# Design review: a nanobody against a TfoX/Sxy family protein

## The starting design and how it sits

The target is a TfoX/Sxy family protein from Gammaproteobacteria, possibly a single domain of it, and the binder is a nanobody (VHH). All structures and outcomes here are computed predictions, with no affinity measurements behind them.

Target sequence: MKLRDMKGLGPKTEQQLMAIGIQSPEDLKRIGAVPVFLQLQRTRGTAVSLNFLYALVGAIENKSWQEIAKTEKSRLIQELEGYKEFANHNQDGDSHFTW

Starting nanobody: QVQLVESGGGLVQAGGSLRLSCAVSGRTSFIFEVGWFRQAPGKEREFVATIIWKIGTTLYADSVKGRFTISRDTAKNMVFLQMNSLKIEDTALYYCAVGLPGSPGGLNEPSEYDYWGQGTQVTVSS

Predicted structure:
């Protein structure tokens, strides 16, 4: 089974995933949709919306992105914020003047 | 909040081998990848190898392919660089580094990595 054969994914999304080292549905499932979404956001020429995050989750769970948006948005936003808070906190923590 | 400590550097004759270790501690659940970089005196820090933490996919610089192997032990939170067939031009300070998902920067560039160790010296003699 190829990435493009997962529900809601196609050849374009497959190429984007392969460019960041994700080559199979098992790879995508092991990393998780949120880290993959964040990794894709930084690639030049890729404008990714929350709908794309919902599509990645839907591919993993075999559900439409619309269903994911309706039922899992809050959980996914919390997960996204967890990654962002972790990165931001460490950047501020290193500006310490005393040492 | 990720700390990295490299070890295993030293002096070795050309053709020899060394194994570098990187102990990773802190909030490891956020790690996307762990990489090795090196910096020789007067040169820029250059990419050596990287491994995607959760799936084990590896990528190597052309200059080290076939000689170096990156690996990880997720149970011990360790990353290793096995360096075989060492050459004088491999002499450098070797750093391990952690990248989080969505870190700014280009692929295989130092700017892609968010946390760095202090480095371990590898010196290859003729």
């Amino acid at each position: 089974m190829k990435l493009r054969d997962m529900k809601g994914l196609g050849p374009k999304t497959e190429q984007q995933l392969m460019a960041i080292g994700i080559q199979s549905p098992e790879d995508l499932k092991r990393i998780g949709a949120v880290p993959v979404f964040l990794q894709l956001q930084r690639t030049r020429g890729t404008a990714v919306s929350l709908n794309f995050l919902y599509a990645l989750v839907g591919a993993i769970e075999n559900k439409s992105w619309q269903e994911i948006a309706k039922t899992e948005k809050s959980r996914l936003i919390q997960e996204l914020e967890g990654y962002k808070e972790f990165a931001n906190h460490n950047q501020d923590g290193d500006s310490h003047f005393t040492w | 909040q990720v700390q990295l400590v490299e070890s295993g550097g030293g002096l070795v004759q050309a053709g020899g081998s060394l194994r570098l270790s990187c102990a990773v501690s802190g909030r490891t659940s956020f790690i996307f990848e762990v990489g090795w970089f090196r910096q020789a005196p007067g040169k820029e820090r250059e990419f050596v190898a990287t491994i995607i933490w959760k799936i084990g996919t590896t990528l190597y610089a052309d200059s080290v392919k076939g000689r170096f192997t990156i690996s990880r032990d997720t149970a011990k939170n360790m990353v290793f660089l096995q360096m075989n067939s060492l050459k004088i031009e491999d002499t450098a300070l070797y750093y391990c580094a952690v990248g989080l998902p969505g870190s700014p920067g280009g692929l295989n560039e130092p700017s892609e990595y968010d946390y760095w160790g202090q480095g371990t010296q590898v010196t290859v003699s003729s």

Residues are numbered sequentially along each chain, not by an antibody scheme.

The nanobody sits on a mostly helical surface. In CDR1, F30 lies against target G82, Y83 and F86, while F32 meets target I31 and Q39. In CDR2, I52, K54 and I55 together cover target G21, D27, R30 and I31.

CDR3 sets L100 against target F86 and A87, and P101 among target P35, L38 and Y83. The binder's G102 backbone hydrogen-bonds to target Q39, and its E112 forms a salt bridge with target R42. Binder Q1, V2, R27 and Y115 gather around target F86, H89 and N90.

Each variant is built on the running best, initially this design, and is compared with it.

## The helical face and its borders

Y115R replaces a CDR3 tyrosine that rests on target F86 and N90 and hydrogen-bonds to the latter. The predicted effect is about neutral, so the starting design stays. The arginine retains only the contact with N90. Elsewhere, the binder's V2 backbone gains a hydrogen bond to target N90 and its E112 loses the salt bridge, changes that may roughly cancel.

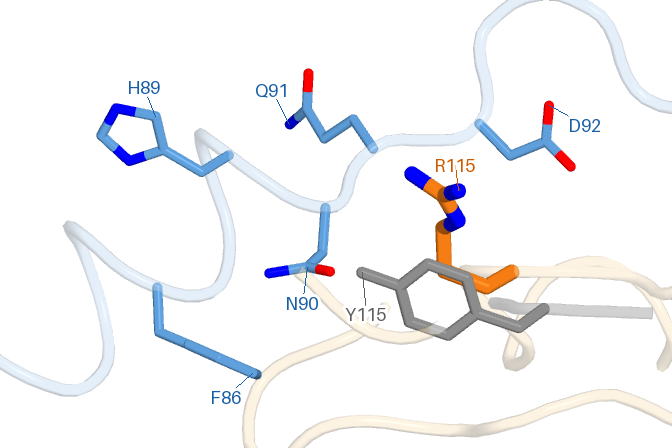
Y115R near target F86, N90 and D92, with the old side chain in gray, the new one in orange and target residues in blue. In every panel, a dashed line is a polar contact in that particular model; the text follows the consensus of the predictions, so the two can differ.

F32L+S103A alters the CDR1 ring touching target I31 and Q39, along with a CDR3 serine that grazes target R42. The predicted effect is strongly negative, and the nanobody can no longer be placed with confidence. Leucine may cover too little of the ring's surface, although the serine mutation could also contribute.

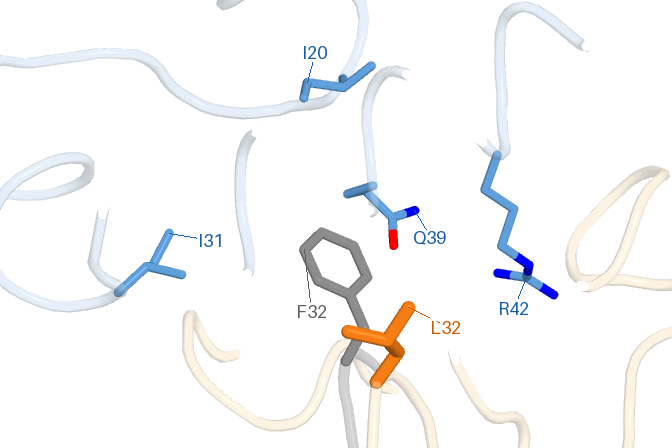
F32L with target I20, I31, Q39 and R42.

In I55M+P101V, CDR2 gives up the isoleucine against target D27, R30 and I31, and CDR3 the proline among target P35, L38 and Y83. This pair has a large negative predicted effect. No reliable complex emerges to show which mutation matters. Both introduce more flexibility, which could loosen a close fit.

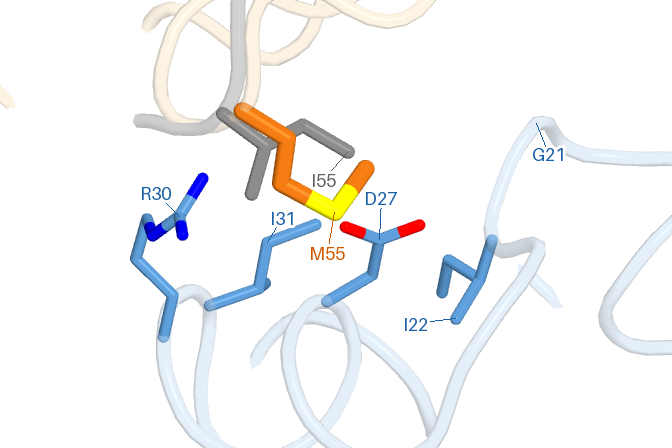
I55M beside target D27, R30 and I31.

R27Q+P101N changes the same proline together with a CDR1 arginine that leans on target F86. Here too the predicted effect is strongly negative, with the binding arrangement left uncertain. A polar amide plausibly suits the proline's largely nonpolar surroundings poorly, but its share cannot be separated from that of R27Q.

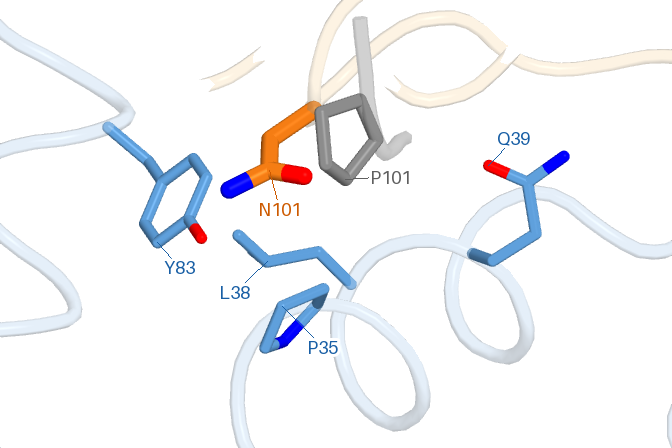
P101N, laid onto the earlier design's pose, among target P35, L38, Q39 and Y83.

F30Y+T57I adds a hydroxyl to the CDR1 ring lying on target G82, Y83 and F86, and removes one from a CDR2 threonine that brushes target G21. The result is a large negative predicted effect, without a dependable placement. Burying a hydroxyl with no partner is costly, which is one possible explanation; the change at binder position 57 is another.

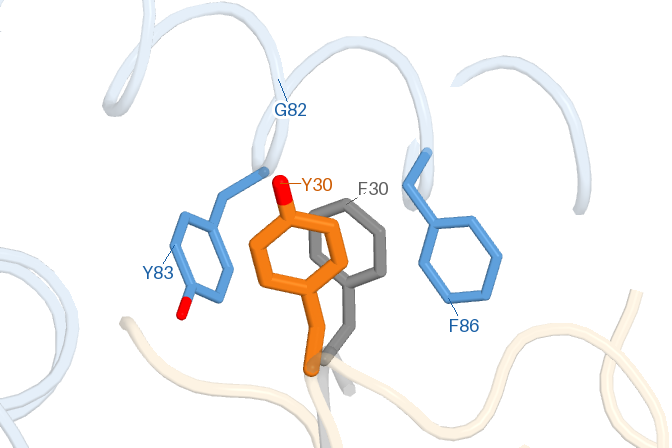
F30Y, overlaid on the earlier design's pose, next to target G82, Y83 and F86.

## Around the target helix from P35 to R42

F32W+E112G enlarges the CDR1 ring that meets target I31 and Q39 and deletes the CDR3 side chain paired with target R42. The predicted effect is positive, and this variant becomes the running best.

The tryptophan keeps the old contacts and extends to target I20, P35 and V36. The glycine hardly reaches R42, which instead forms a salt bridge with binder E33 and a hydrogen bond with the binder's G105 backbone. Fuller coverage of a hydrophobic patch is a likely benefit, though the rearrangement around R42 may matter as well.

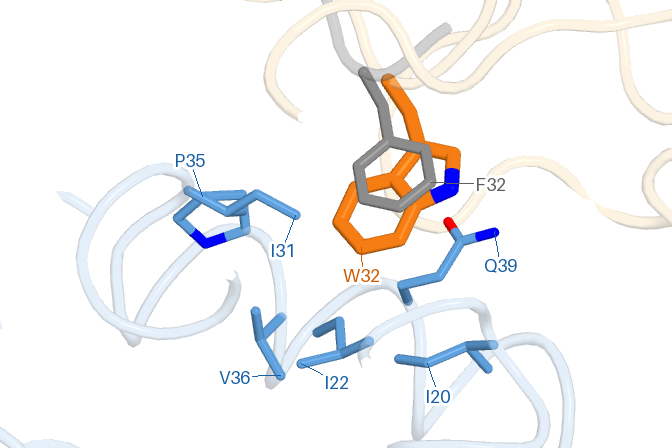
F32W among target I20, I31, P35, V36 and Q39.

G102L+S103M puts bulky side chains on CDR3 residues whose backbones now hydrogen-bond to target Q39 and R42, respectively. Its predicted effect is negative. The leucine reaches target L38, Y83, A87 and F97 but loses the Q39 bond. The methionine keeps its backbone bond to R42, and binder L100 gains one. The added contacts apparently fail to repay the loss of the Q39 bond or of glycine's conformational freedom.

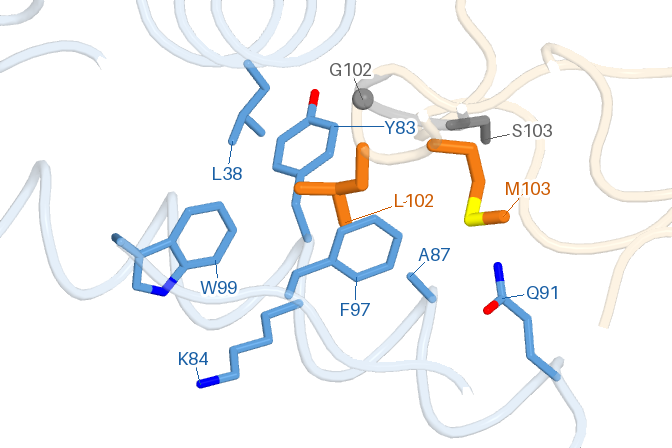
G102L+S103M with target L38, Y83, A87 and F97.

W32N+E33D swaps the CDR1 tryptophan spanning target I20, I31, P35, V36 and Q39 for a small amide, and shortens the glutamate paired with target R42. The predicted effect is sharply negative, and no trustworthy binding mode remains. Lost hydrophobic coverage is a reasonable suspect, possibly compounded by the shorter reach of aspartate.

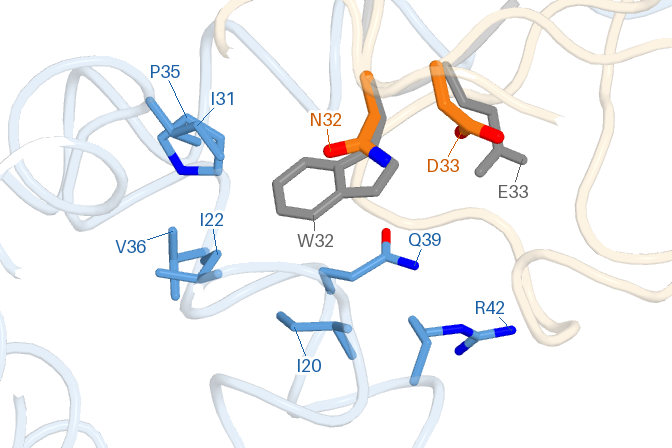
W32N+E33D facing target I20, I31, P35, Q39 and R42.

L100I moves the branch point of the CDR3 side chain resting on target F86 and A87. The prediction is essentially unchanged, and leucine is retained. Isoleucine touches the same residues, suggesting that this spot tolerates some variation in aliphatic shape.

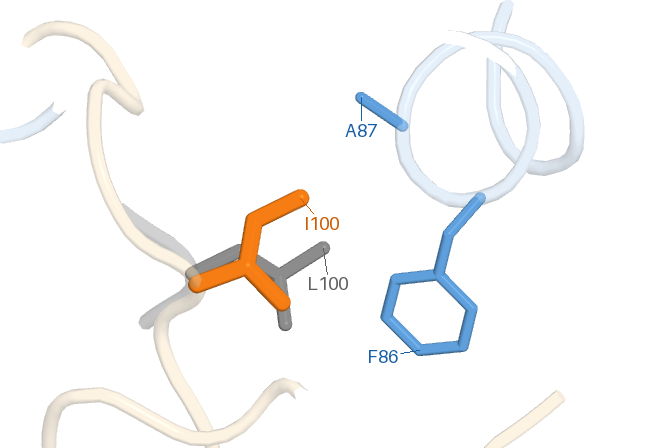
L100I against target F86 and A87.

## The CDR2 edge and the CDR3 loop

T57R lengthens a CDR2 residue that, in the running best, hydrogen-bonds to the backbone of target G21. This mutation has a positive predicted effect and is carried forward with F32W+E112G. Arginine preserves the hydrogen bond, lies along target Q23 and forms a salt bridge with target D27. Its length and charge probably let it add partners without giving up the existing one.

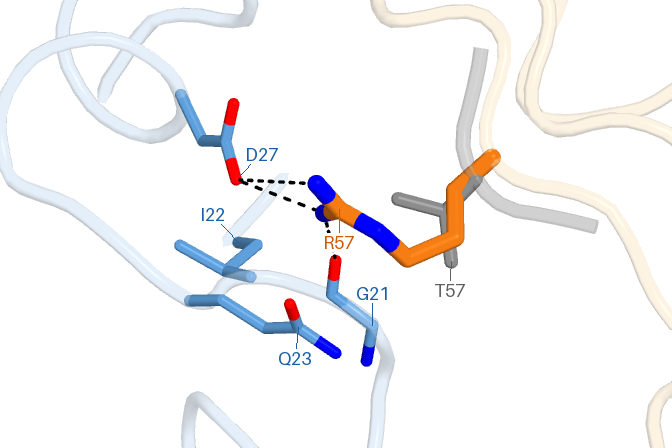
T57R beside target G21, I22, Q23 and D27.

P101G removes the CDR3 ring seated among target P35, L38 and Y83. Alone, it produces a strongly negative predicted effect and leaves the nanobody's position unresolved. Proline supplies both a compact nonpolar surface and a constrained backbone. Glycine offers neither, so either loss could be responsible.

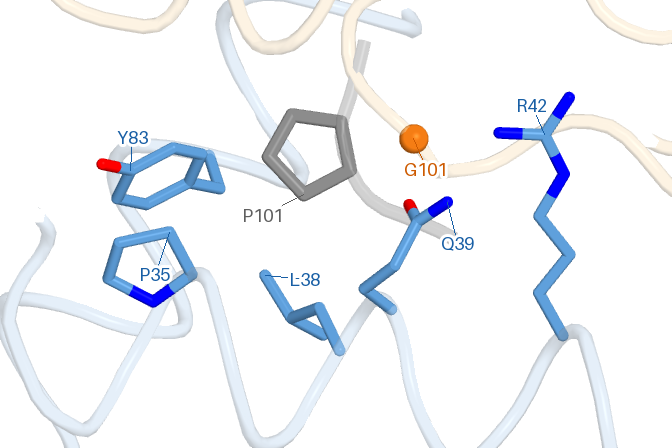
P101G, laid onto the earlier design's pose, with target P35, L38 and Y83.

L100Q+P101A trims that proline to alanine and makes its neighbor on target F86 and A87 polar. The predicted effect is again negative by a wide margin. The glutamine loses target A87, the alanine loses target L38, and binder V2 comes away from target F86. Thinner hydrophobic packing is the likely cause, with neither mutation singled out.

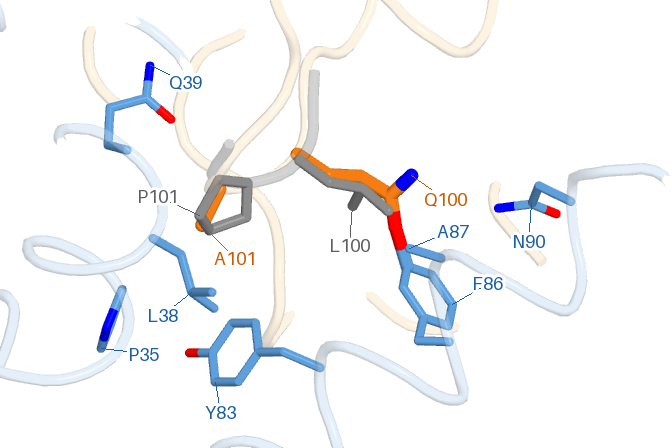
L100Q+P101A near target P35, L38, Y83, F86 and A87.

I55S places a small polar side chain where CDR2 meets target D27, R30 and I31. A large negative predicted effect follows, and the model finds no convincing complex. Serine probably cannot cover I31 and the aliphatic parts of the charged residues as isoleucine does. The earlier variant containing I55M hints that shape matters too, although it also changed P101.

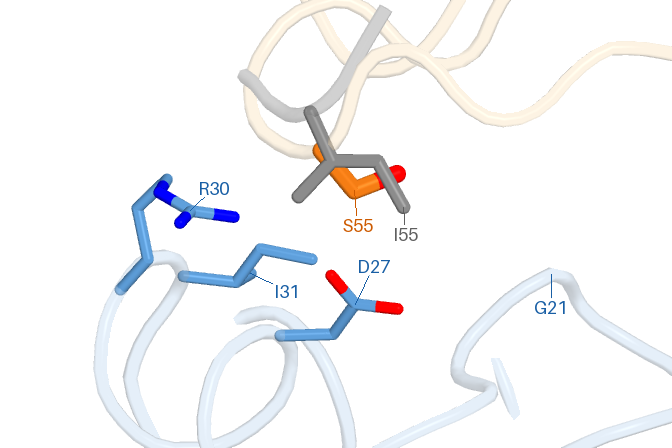
I55S with target G21, D27, R30 and I31.

G105A+D114E changes a CDR3 glycine whose backbone bonds to target R42 and an aspartate with no lasting target contact. The predicted effect is roughly neutral, and neither mutation is kept. Neither new residue holds a steady contact, so that particular bond to R42 appears dispensable.

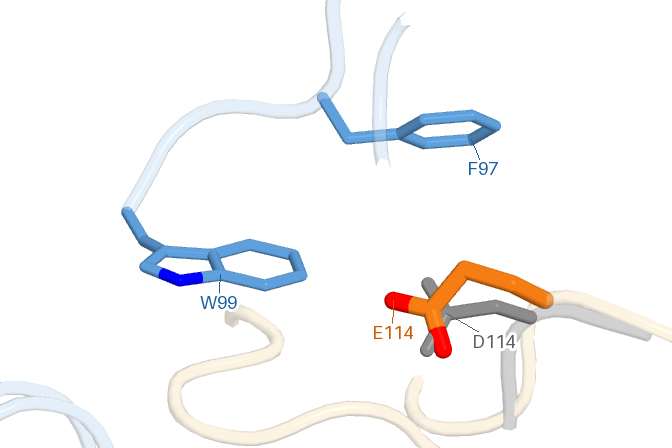
D114E with target F97 and W99.

R57H replaces the CDR2 arginine that engages target G21, Q23 and D27. In this case the predicted effect is negative. Histidine keeps the G21 backbone bond and the Q23 contact but makes no salt bridge. Together with the threonine comparison, this points to charge pairing with D27 as the arginine's advantage.

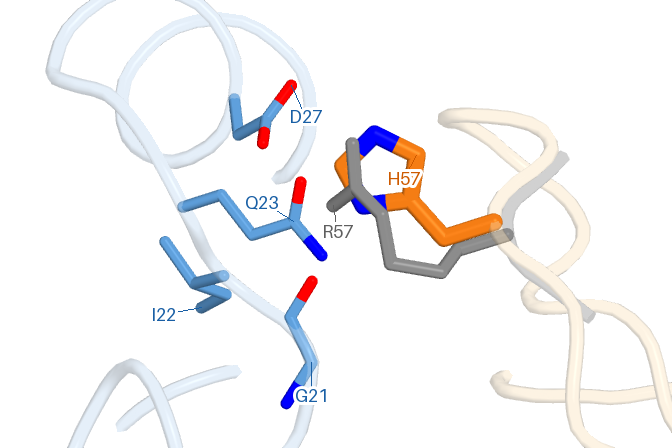
R57H next to target G21, Q23 and D27.

## The target's Y83 helix and the loop beyond it

F30R puts a charged side chain in place of the CDR1 ring on target G82, Y83 and F86. Its predicted effect is strongly negative, and the binding geometry becomes uncertain. A flat, nonpolar ring probably suits this surface of glycine and aromatic residues better than a flexible side chain that needs solvation.

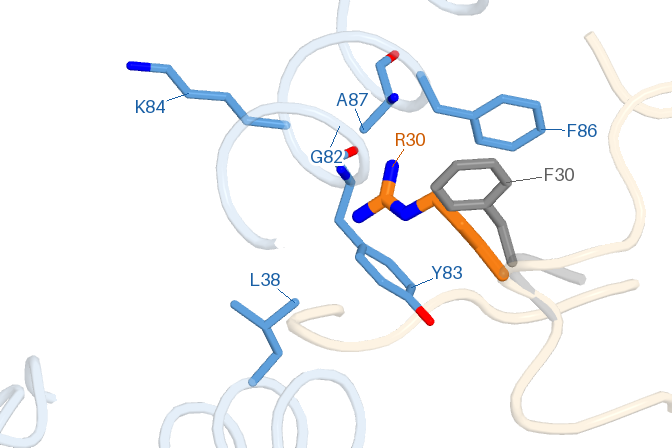
F30R, overlaid on the earlier design's pose, against target G82, Y83 and F86.

P101L+G102N alters both the CDR3 proline among target P35, L38 and Y83 and the glycine bonded to target Q39. The pair's predicted effect is heavily negative. Leucine keeps the proline's partners and adds Q39, while asparagine touches target R42 and F97 and bonds to R42 through its backbone.

The nanobody shifts, however: its V2 leaves target F86, its F30 leaves target G82, and its R57 loses the bond to target G21. Accommodating the larger residues seems to disturb contacts across the interface.

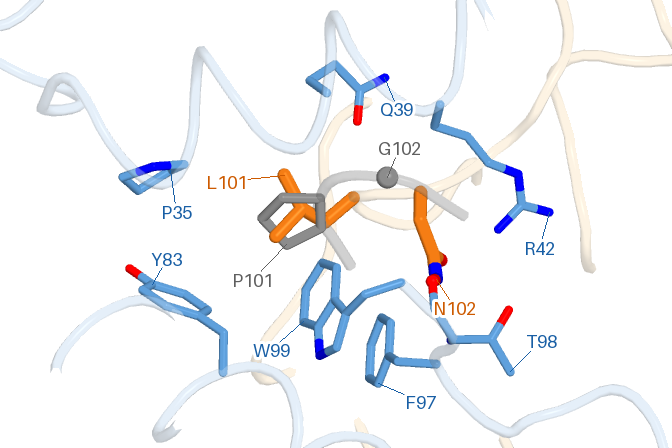
P101L+G102N among target P35, Q39, R42, Y83 and F97.

F30R+R57T again replaces the ring on target G82, Y83 and F86, and returns the arginine at target G21, Q23 and D27 to threonine. The predicted effect is large and negative, with no credible placement. This agrees with the earlier single mutations, which favor phenylalanine at binder position 30 and arginine at 57.

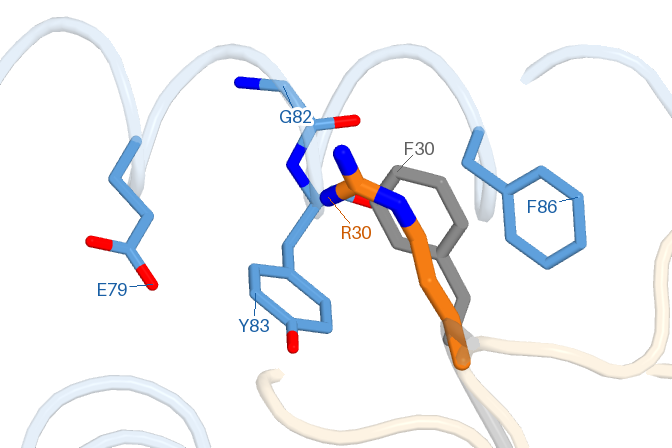
F30R with target E79, G82, Y83 and F86.

N108R+Y115R puts arginine at a CDR3 asparagine with no stable target contact and at the tyrosine that touches target F86 and hydrogen-bonds to target N90. The predicted effect is strongly positive, making this the running best. Binder R115 lies against N90 and forms a salt bridge with target D92. Nearby, binder Q1 bonds to the backbone of target H89, and binder V2 gains packing and a backbone hydrogen bond with N90.

A closer hold on this target loop may explain the gain. Yet Y115R alone is neutral in the starting design, where it makes no D92 bridge, so N108R or the mutations already adopted may be needed. Binder R108 has no steady partner on the target, and the contacts leave its role unexplained.

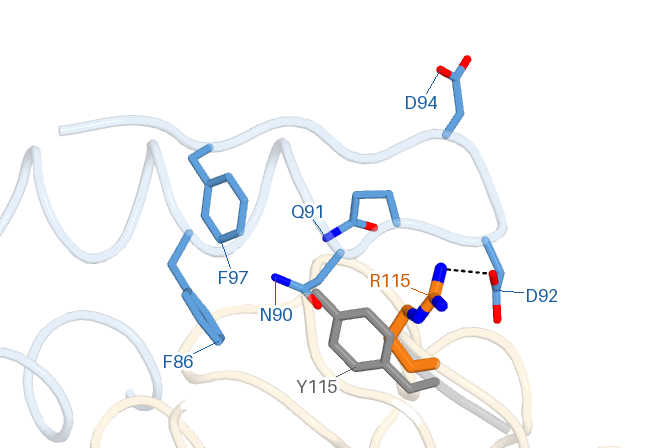
Y115R near target F86, N90, D92 and D94.

## The resulting complex

The best design overall carries F32W+T57R+N108R+E112G+Y115R. Relative to the start, the predicted effect is strongly positive, and the interface is modelled with confidence.

Final nanobody: QVQLVESGGGLVQAGGSLRLSCAVSGRTSFIWEVGWFRQAPGKEREFVATIIWKIGRTLYADSVKGRFTISRDTAKNMVFLQMNSLKIEDTALYYCAVGLPGSPGGLREPSGYDRWGQGTQVTVSS

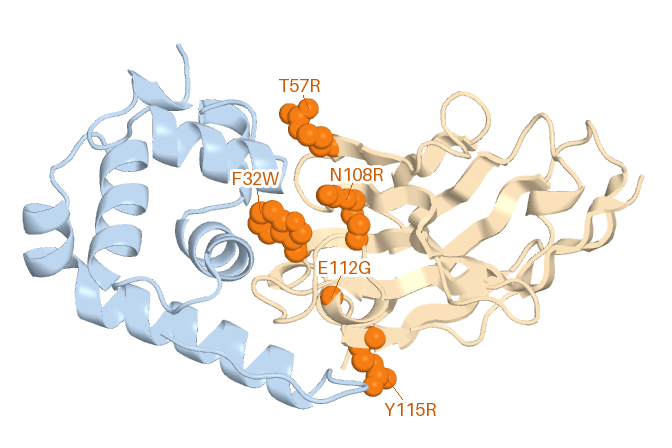
The whole final complex, with the target in pale blue, the binder in pale orange and side chains that differ from the start as orange spheres.

## What this target wants from a binder

The predictions favor a closely fitted hydrophobic center. On the binder, that means phenylalanine at 30 against target G82, Y83 and F86, isoleucine at 55 beside target I31, and proline at 101 among target P35, L38 and Y83. A single mutation at each supports its importance. Tryptophan at 32 is favored over the patch around target I20, I31 and V36, though the evidence comes from paired mutations. Binder position 100 accepts leucine or isoleucine.

At the edges, the predictions favor long, positively charged side chains that reach target aspartates. The clearest case is binder R57 with target D27. Binder R115 pairs with target D92, but its benefit appears only alongside R108 in the later design. Target Q39 and R42 can be served by hydrogen bonds from the CDR3 backbone, and the final design has no salt bridge to R42.

The predictions argue against shrinking the central hydrophobic residues or making them polar or charged, against replacing binder P101, and against adding bulk around binder G102. Extra contacts in that turn come with lost hydrogen bonds and poorer predicted binding.